Reading residue replacements in a minibinder

The target is an HTH marR-type domain-containing protein from Thermanaerothrix.

Target sequence: MTADLEHCVQEVVDVVMGVSRVIRSQMRRHRDPRMSVPQFRALIFIRRQMASVSDLAEHLGLTRPTTTALVDKLVRMGWVERVGDARDRRRVRLRLTQAGEAILAAAQARTQTYFLSLLAGLSPSERDCVLQAMQILRRSVLTEAPEVPSRIEGEVA

Starting binder: MTERKREKIEKKERLMEEKAREFYRKSGGKSDEEYDAIFDDFMEELNRIYQAYLDAKDEYYKSLLNA

In silico complex, binder last:
Amino acid sequence: MTADLEHCVQEVVDVVMGVSRVIRSQMRRHRDPRMSVPQFRALIFIRRQMASVSDLAEHLGLTRPTTTALVDKLVRMGWVERVGDARDRRRVRLRLTQAGEAILAAAQARTQTYFLSLLAGLSPSERDCVLQAMQILRRSVLTEAPEVPSRIEGEVA
Amino acid sequence: MTERKREKIEKKERLMEEKAREFYRKSGGKSDEEYDAIFDDFMEELNRIYQAYLDAKDEYYKSLLNA
């Protein structure tokens, strides 16, 4: 039978993982063509947190010198800036500029437009069903979510 | 079961390191224009390898979840 709790959990995990993959793929596809995929992932990571180059290198799976060269280019393009800690110059952090934020927002908007086209054919009742399912997941998983271990592999982001 | 998938990841990591070392050898002491051209070539090549690297990691983690 397909209605038990274990099956429901399996479907939620499988579908959410699949949709997340599509979102990330579309974000990469709609990125500004002047940047590479690792540079694009760097911008997303930096937007999420005030990262050091070492943090970024670990996230990207690249060496620190390679990550430094990549960040240097992003700084020269005007998308990233380095922010120093006044008390410890060795604590250089990375932050998006306004232009860097705009580049990611543009990719996000194009990704949302893609999803509008995918879902445009839903009947009103199907749309309501999806909305109800998402509301249930939000209150069940996101509102009372435990301390997040990051969805197993932060590289999925 | 996942050993082959892990080897694919490691191979991509080595290719990226090899290209990075090549970039550092070529880019030392160059004018800004020469450096930019060398960097753009490196990043174009790195971008292809990196996409395969991400795909290999995704396959590996899928296999862990299914095992």

Nothing here is measured in a lab: every structure and outcome is a computer prediction.

Problem. What do the replacements F39Y and Q51I do to the starting binder?

Solution. They are predicted to boost binding, so this variant becomes the incumbent, the design that the next replacements build on. Y39 still lies against target A69 and K73, trading contact with L70 for a hydrogen bond to Q39. I51 offers target V37 a greasier neighbor than glutamine. Either could outweigh the losses elsewhere, which include binder D40's salt bridge to target K73.

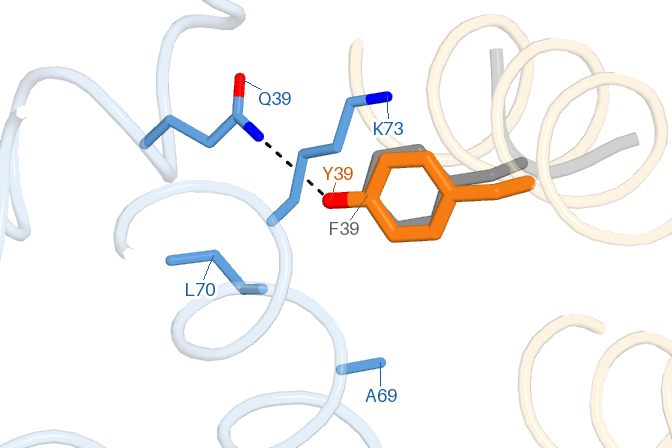
F39Y beside target Q39, A69, L70 and K73, with the old side chain gray, the new one orange and target residues blue. Each close-up shows one of several predicted models, with close polar atoms joined by dashes; the text counts only contacts that most of the models share.

Problem. How does the incumbent respond to F23L, M43L, N47I and Y53L?

Solution. Computed binding goes down sharply, and the incumbent stays. The variant cannot be placed reliably, so only the old contacts offer clues. M43 and N47 rest on target S36, Y53 meets G61, and F23 grazes A69. N47 also hydrogen-bonds to the target's V37 backbone, which an isoleucine side chain cannot do.

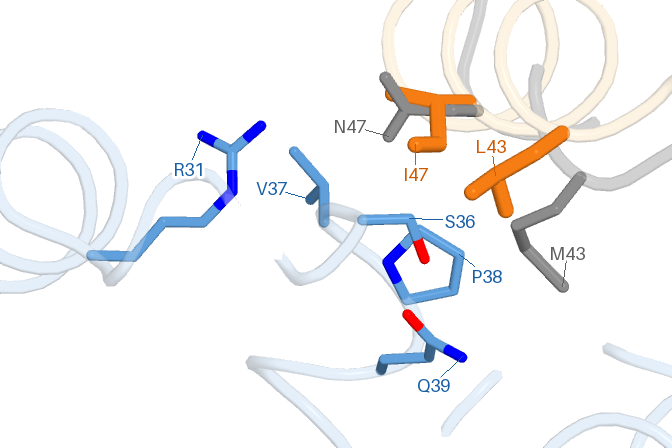
N47I and M43L overlaid on the earlier pose, near target S36, V37 and P38.

Problem. What follows from Y24F, Y35Q, D36S and D40E?

Solution. The set is predicted to diminish binding greatly, leaves the docking uncertain and is dropped. Phenylalanine lacks the hydroxyl for Y24's hydrogen bond to the target's P65 backbone, and serine lacks the charge for D36's salt bridge to target R76. Those losses may matter more than altering Y35 and D40, which only brush the target.

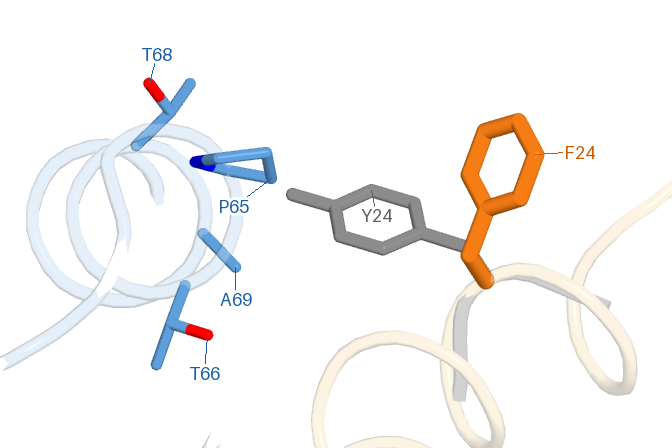
Y24F overlaid on the earlier pose, near target P65, T66 and A69.

Problem. What does F42W do in the binder's second helix?

Solution. Computed binding goes up, and W42 is kept. Phenylalanine scarcely reaches target T66, whereas the larger indole settles against both T66 and A69, probably filling spare room on that helix. Binder D40 also regains its salt bridge to target K73. As the only replacement, F42W earns the credit.

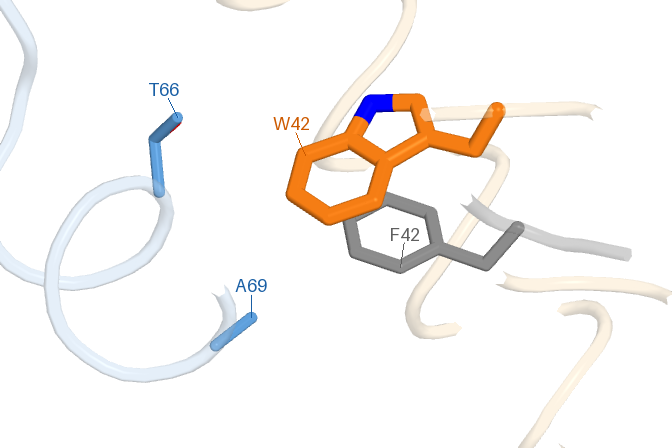
F42W beside target T66 and A69.

Problem. How does the pair E17R and L65M fare?

Solution. It is predicted to diminish binding severely and is discarded, with no dependable bound structure. In the incumbent, E17 touches target T63 and L65 just reaches V13. Reversing a charge near an arginine-rich surface may be costly, but these modest contacts do not explain so large a fall.

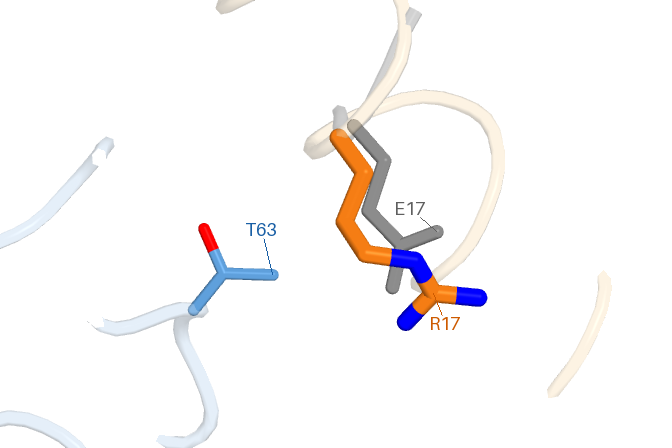
E17R overlaid on the earlier pose, beside target T63.

Problem. What is the effect of A20F, G28A, D32G and R48D?

Solution. Together they are predicted to boost binding, and all enter the incumbent. Alanine 20 hardly reaches target T66, while F20 covers P65 and T66, as binder Y24 loses its hold on P65. R48D puts an acid at the fringe of target R28, plausibly a better charge match, and binder L54 gains contact with target R24. Binder loop positions 28 and 32 have no lasting target contact. No single replacement can be credited.

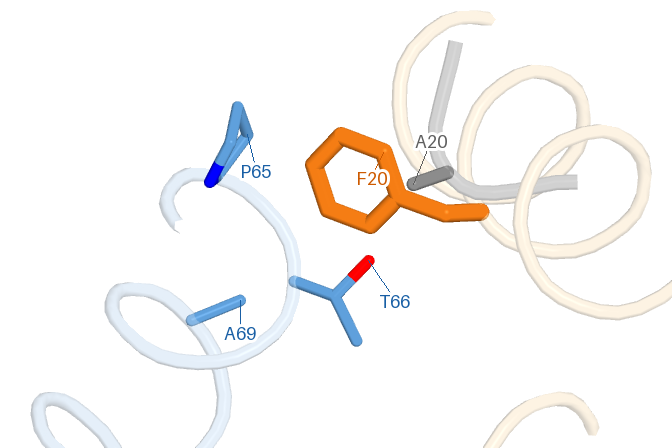
A20F beside target P65, T66 and A69.

Problem. Where do F23N, E44D, D48Y and D58Q lead?

Solution. Computed binding goes far down, no trustworthy complex emerges, and the incumbent stands. D58Q removes the charge that pairs with target R24, E44D shortens the acid reaching R31, and D48Y removes an acid near R28. Poorer pairing with these arginines is a reasonable suspect, though F23N also makes a largely nonpolar site polar.

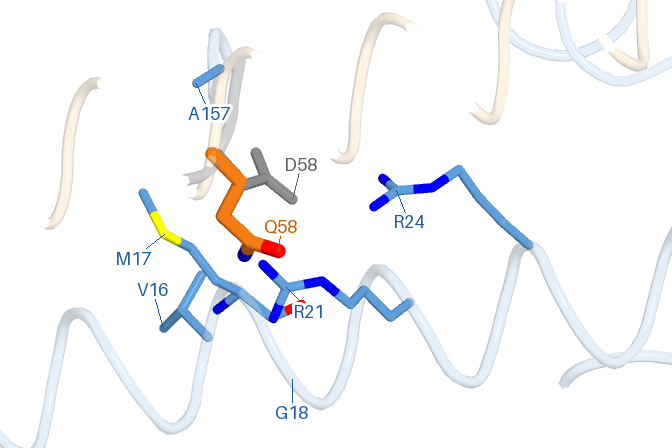
D58Q overlaid on the earlier pose, near target M17, R21 and R24.

Problem. What happens with E44N and I51L?

Solution. Computed binding holds about level, so neither is adopted. N44 gives up the salt bridge to target R31, while L51 keeps contact with V37 but loses R28. Binder L54 also slips from target R24. The R31 bridge therefore looks dispensable, and either branched nonpolar residue seems acceptable at binder position 51.

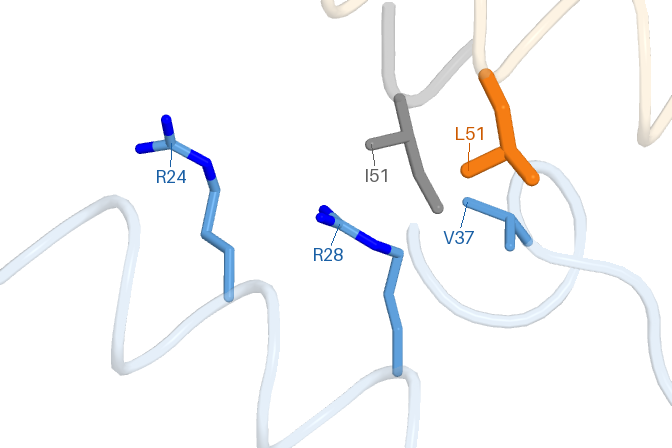
I51L beside target R24, R28 and V37.

Problem. What comes of L54F with D55F?

Solution. The pair is predicted to diminish binding heavily and is rejected. F54 still meets target R41 but leaves R24. D55 forms salt bridges with target R21 and R24, whereas F55 finds no stable partner. Binder D58 loses its R24 bridge too, and binder K62 ends up near the like-charged target R21. The rings appear to disrupt a whole network of charge pairs.

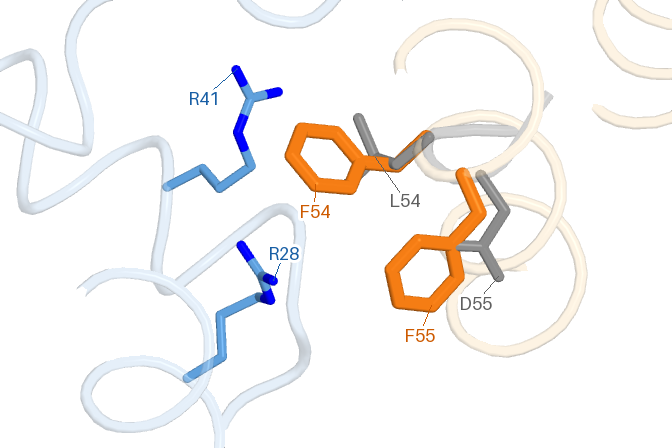
L54F and D55F near target R28 and R41, with the old binder overlaid on the new pose.

Problem. How do T2I, K11R, Y24K and A52D affect the incumbent?

Solution. Computed binding goes up, and this variant takes over. Binder positions 2, 11 and 24 have no persistent target contact before or after. Alanine 52 has none either, but D52 forms a salt bridge with target R28. That is the likeliest source of the gain, although it is not tested alone.

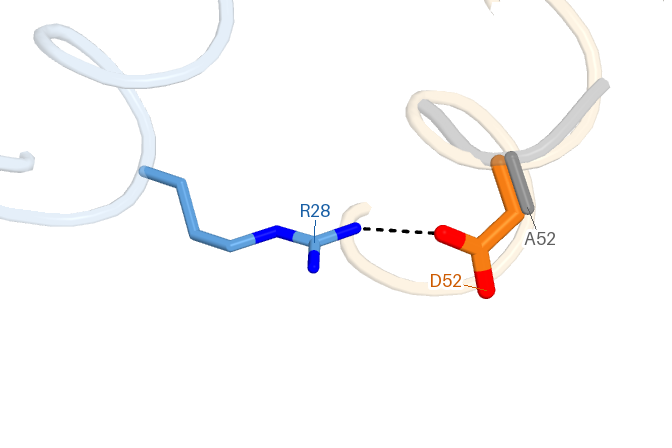
A52D beside target R28.

Problem. What results from Y50F and L54F?

Solution. They are predicted to diminish binding and are not kept. F50 occupies the same site among target V37, P38, L60 and L62, but without the hydroxyl it loses the hydrogen bonds to R41 and the L60 backbone. F54 again leaves target R24, and binder E59 loses its bridge to R21. Either replacement could be responsible.

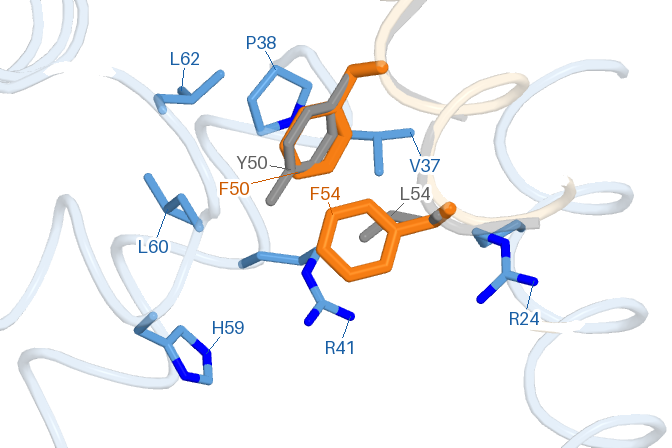
Y50F and L54F among target R24, V37, P38, R41, L60 and L62.

Problem. What about I9V, E17L, Y50K and D52N?

Solution. Down goes computed binding, by a wide margin, and the incumbent remains. The variant's placement is unreliable. Y50K swaps a well-seated ring for a positive charge near target R41, and D52N removes the charge facing R28, both plausible penalties. E17L alters a contact with target T63, while I9 has no regular partner.

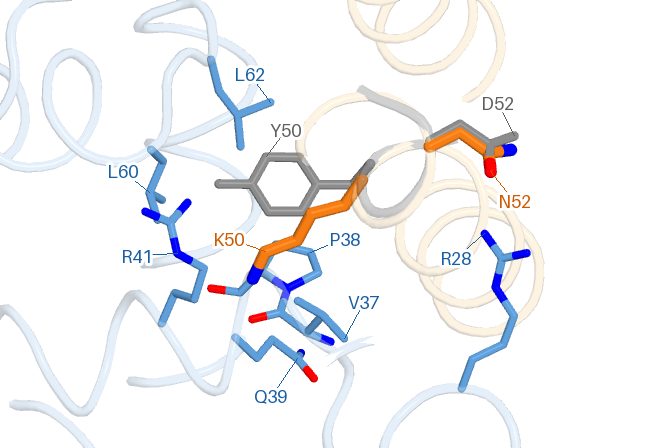
Y50K and D52N overlaid on the earlier pose, near target R28, V37, R41 and L60.

Problem. What does K62L do near the binder's C-terminus?

Solution. It is predicted to leave binding essentially unchanged, so K62 stays. Leucine leans on target M17 just as lysine does, suggesting that lysine's hydrocarbon stem already serves. Binder E59 loses its bridge to target R21 without evident net cost.

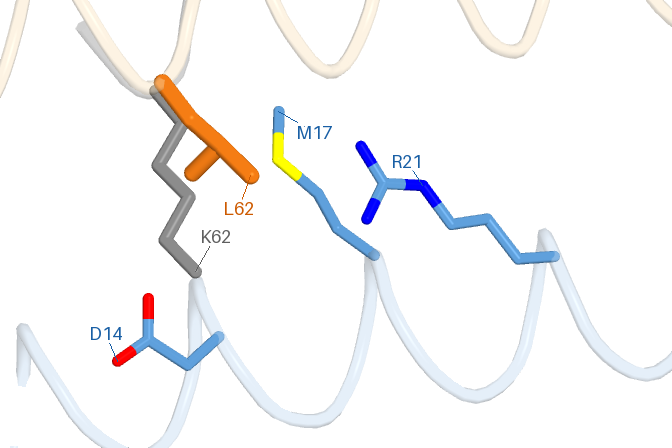
K62L beside target D14, M17 and R21.

Problem. And K62W at the same position?

Solution. Computed binding hardly moves, and the incumbent is retained. Tryptophan spreads beyond target M17 to Q10, V13 and D14, while binder L65 loses contact with V13. The ring may largely be exchanging one contact for another.

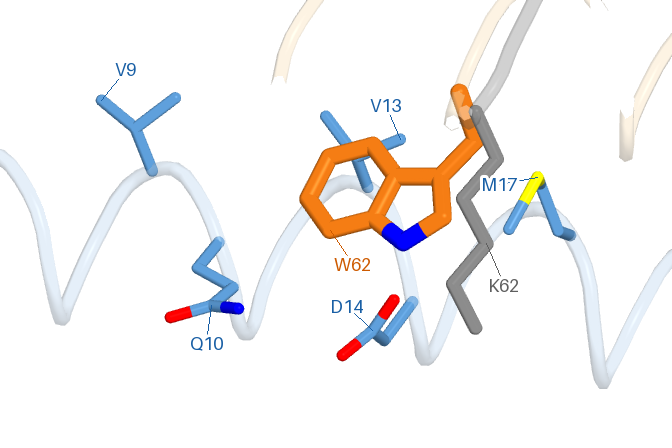
K62W beside target Q10, V13, D14 and M17.

Problem. How does Y61H fare?

Solution. No real change in binding is predicted, and Y61 remains. Both rings merely skim target M17, so this position probably contributes little.

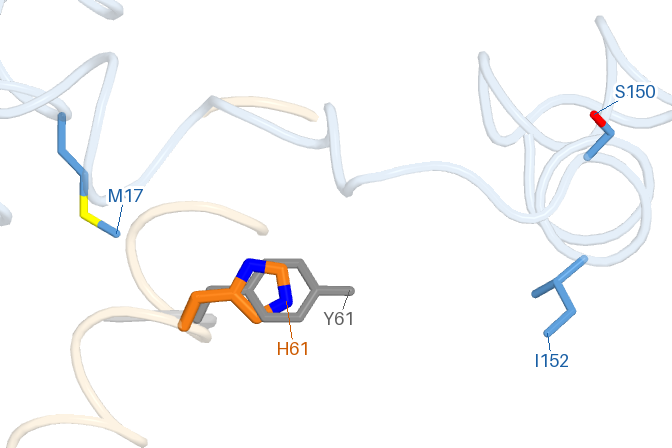
Y61H near target M17, S150 and I152.

Problem. What is the outcome of Y50D, Y53M, E59N and Y60Q?

Solution. Computed binding goes down steeply, with no credible docking, and the set is abandoned. Aspartate cannot fill Y50's largely nonpolar site, even with target R41 nearby. Methionine cannot reproduce Y53's hydrogen bond to the target's G61 backbone, and N59 lacks the charge to pair with R21. Y60 has no consistent target contact. The loss of Y50 and Y53 seems the likeliest cause.

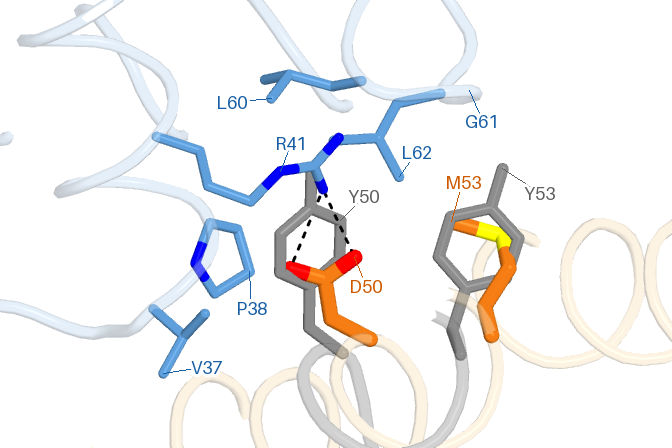
Y50D and Y53M near target P38, R41, L60, G61 and L62.

Problem. What does F20Q do in the binder's first helix?

Solution. Computed binding stays much the same, and F20 is retained. Glutamine lies against target P65 and T66 as phenylalanine does. Reaching this patch apparently requires no aromatic ring.

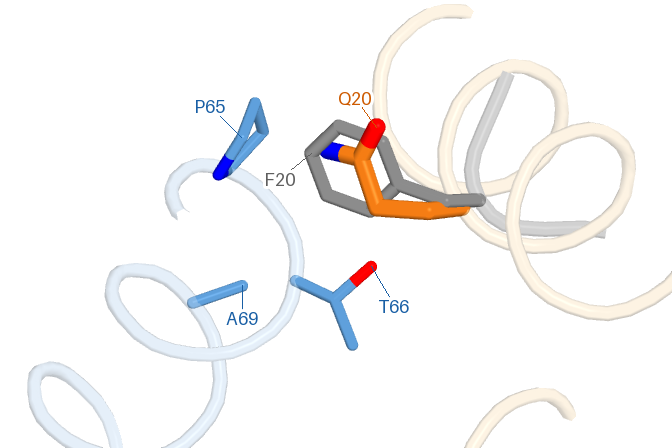
F20Q beside target P65, T66 and A69.

Problem. What do R6F and Y39K bring?

Solution. They are predicted to diminish binding drastically and are set aside. The model cannot settle on a complex. R6 has no sustained target contact, but Y39 rests against target K73, where a lysine would put like charges together. Repulsion is a plausible but unconfirmed explanation.

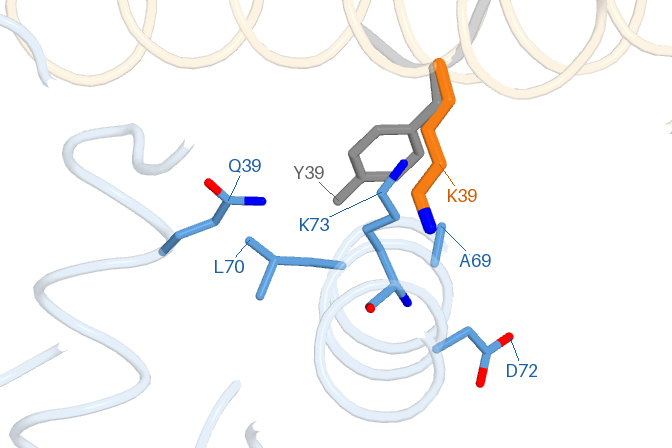
Y39K overlaid on the earlier pose, near target Q39, A69 and K73.

Problem. How do R6K, F23M, I51R and D52E play out?

Solution. Computed binding goes down, and the incumbent holds. R51 keeps contact with target V37 but leaves R28 and brings positive charge close to R31. E52, though still acidic, fails to keep the R28 salt bridge, suggesting that side-chain length matters. K6 and M23 do not engage the target. Binder L54 also loses target R24, so the damage seems centered on the arginines.

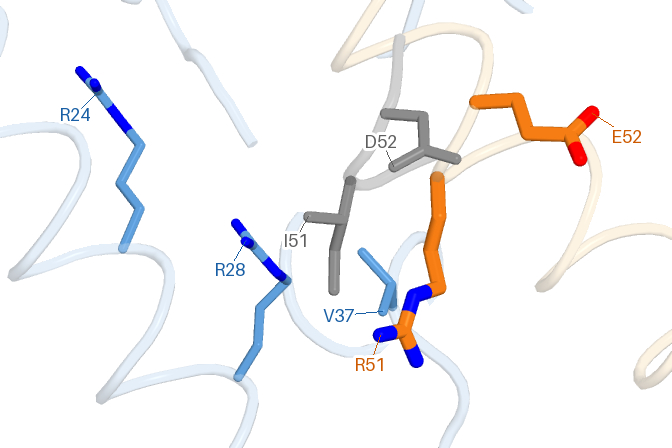
I51R and D52E beside target R24, R28 and V37.

The best design overall is the last incumbent, with computed binding far above the start and a confidently modelled interface. It carries T2I, K11R, A20F, Y24K, G28A, D32G, F39Y, F42W, R48D, Q51I and A52D.

Final binder: MIERKREKIERKERLMEEKFREFKRKSAGKSGEEYDAIYDDWMEELNDIYIDYLDAKDEYYKSLLNA

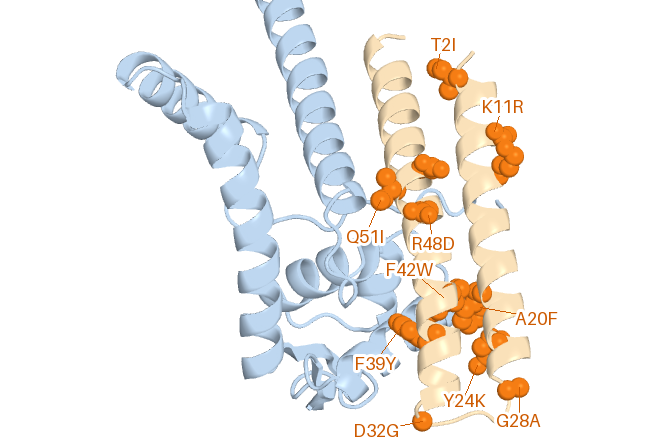
The final complex, with the target pale blue, the binder pale orange and side chains that differ from the start as orange spheres.

The predictions favor an interface carried mainly by the binder's second helix. Tyrosine at 50 fits among target V37, P38, L60 and L62 while hydrogen-bonding to R41 and the L60 backbone. Around it, N47 and Y53 bond to the target backbone, a branched nonpolar residue at 51 covers V37, and leucine at 54 meets R24 and R41. Further along, tryptophan at binder position 42 lies against target T66 and A69, and an aromatic at 39 meets K73.

They also favor acids facing the target's basic residues: binder D52 toward R28, D55 and D58 toward R24, and D36 and D40 toward the K73 and R76 patch. Binder positions 20, 44, 61 and 62 appear more forgiving. Because the losing variants combine replacements, the cautions are inferences: avoid positive charge at binder positions 39, 50 and 51, bulky rings at 54 and 55, a longer or neutral side chain at 52, and the loss of Y50's ring or hydroxyl.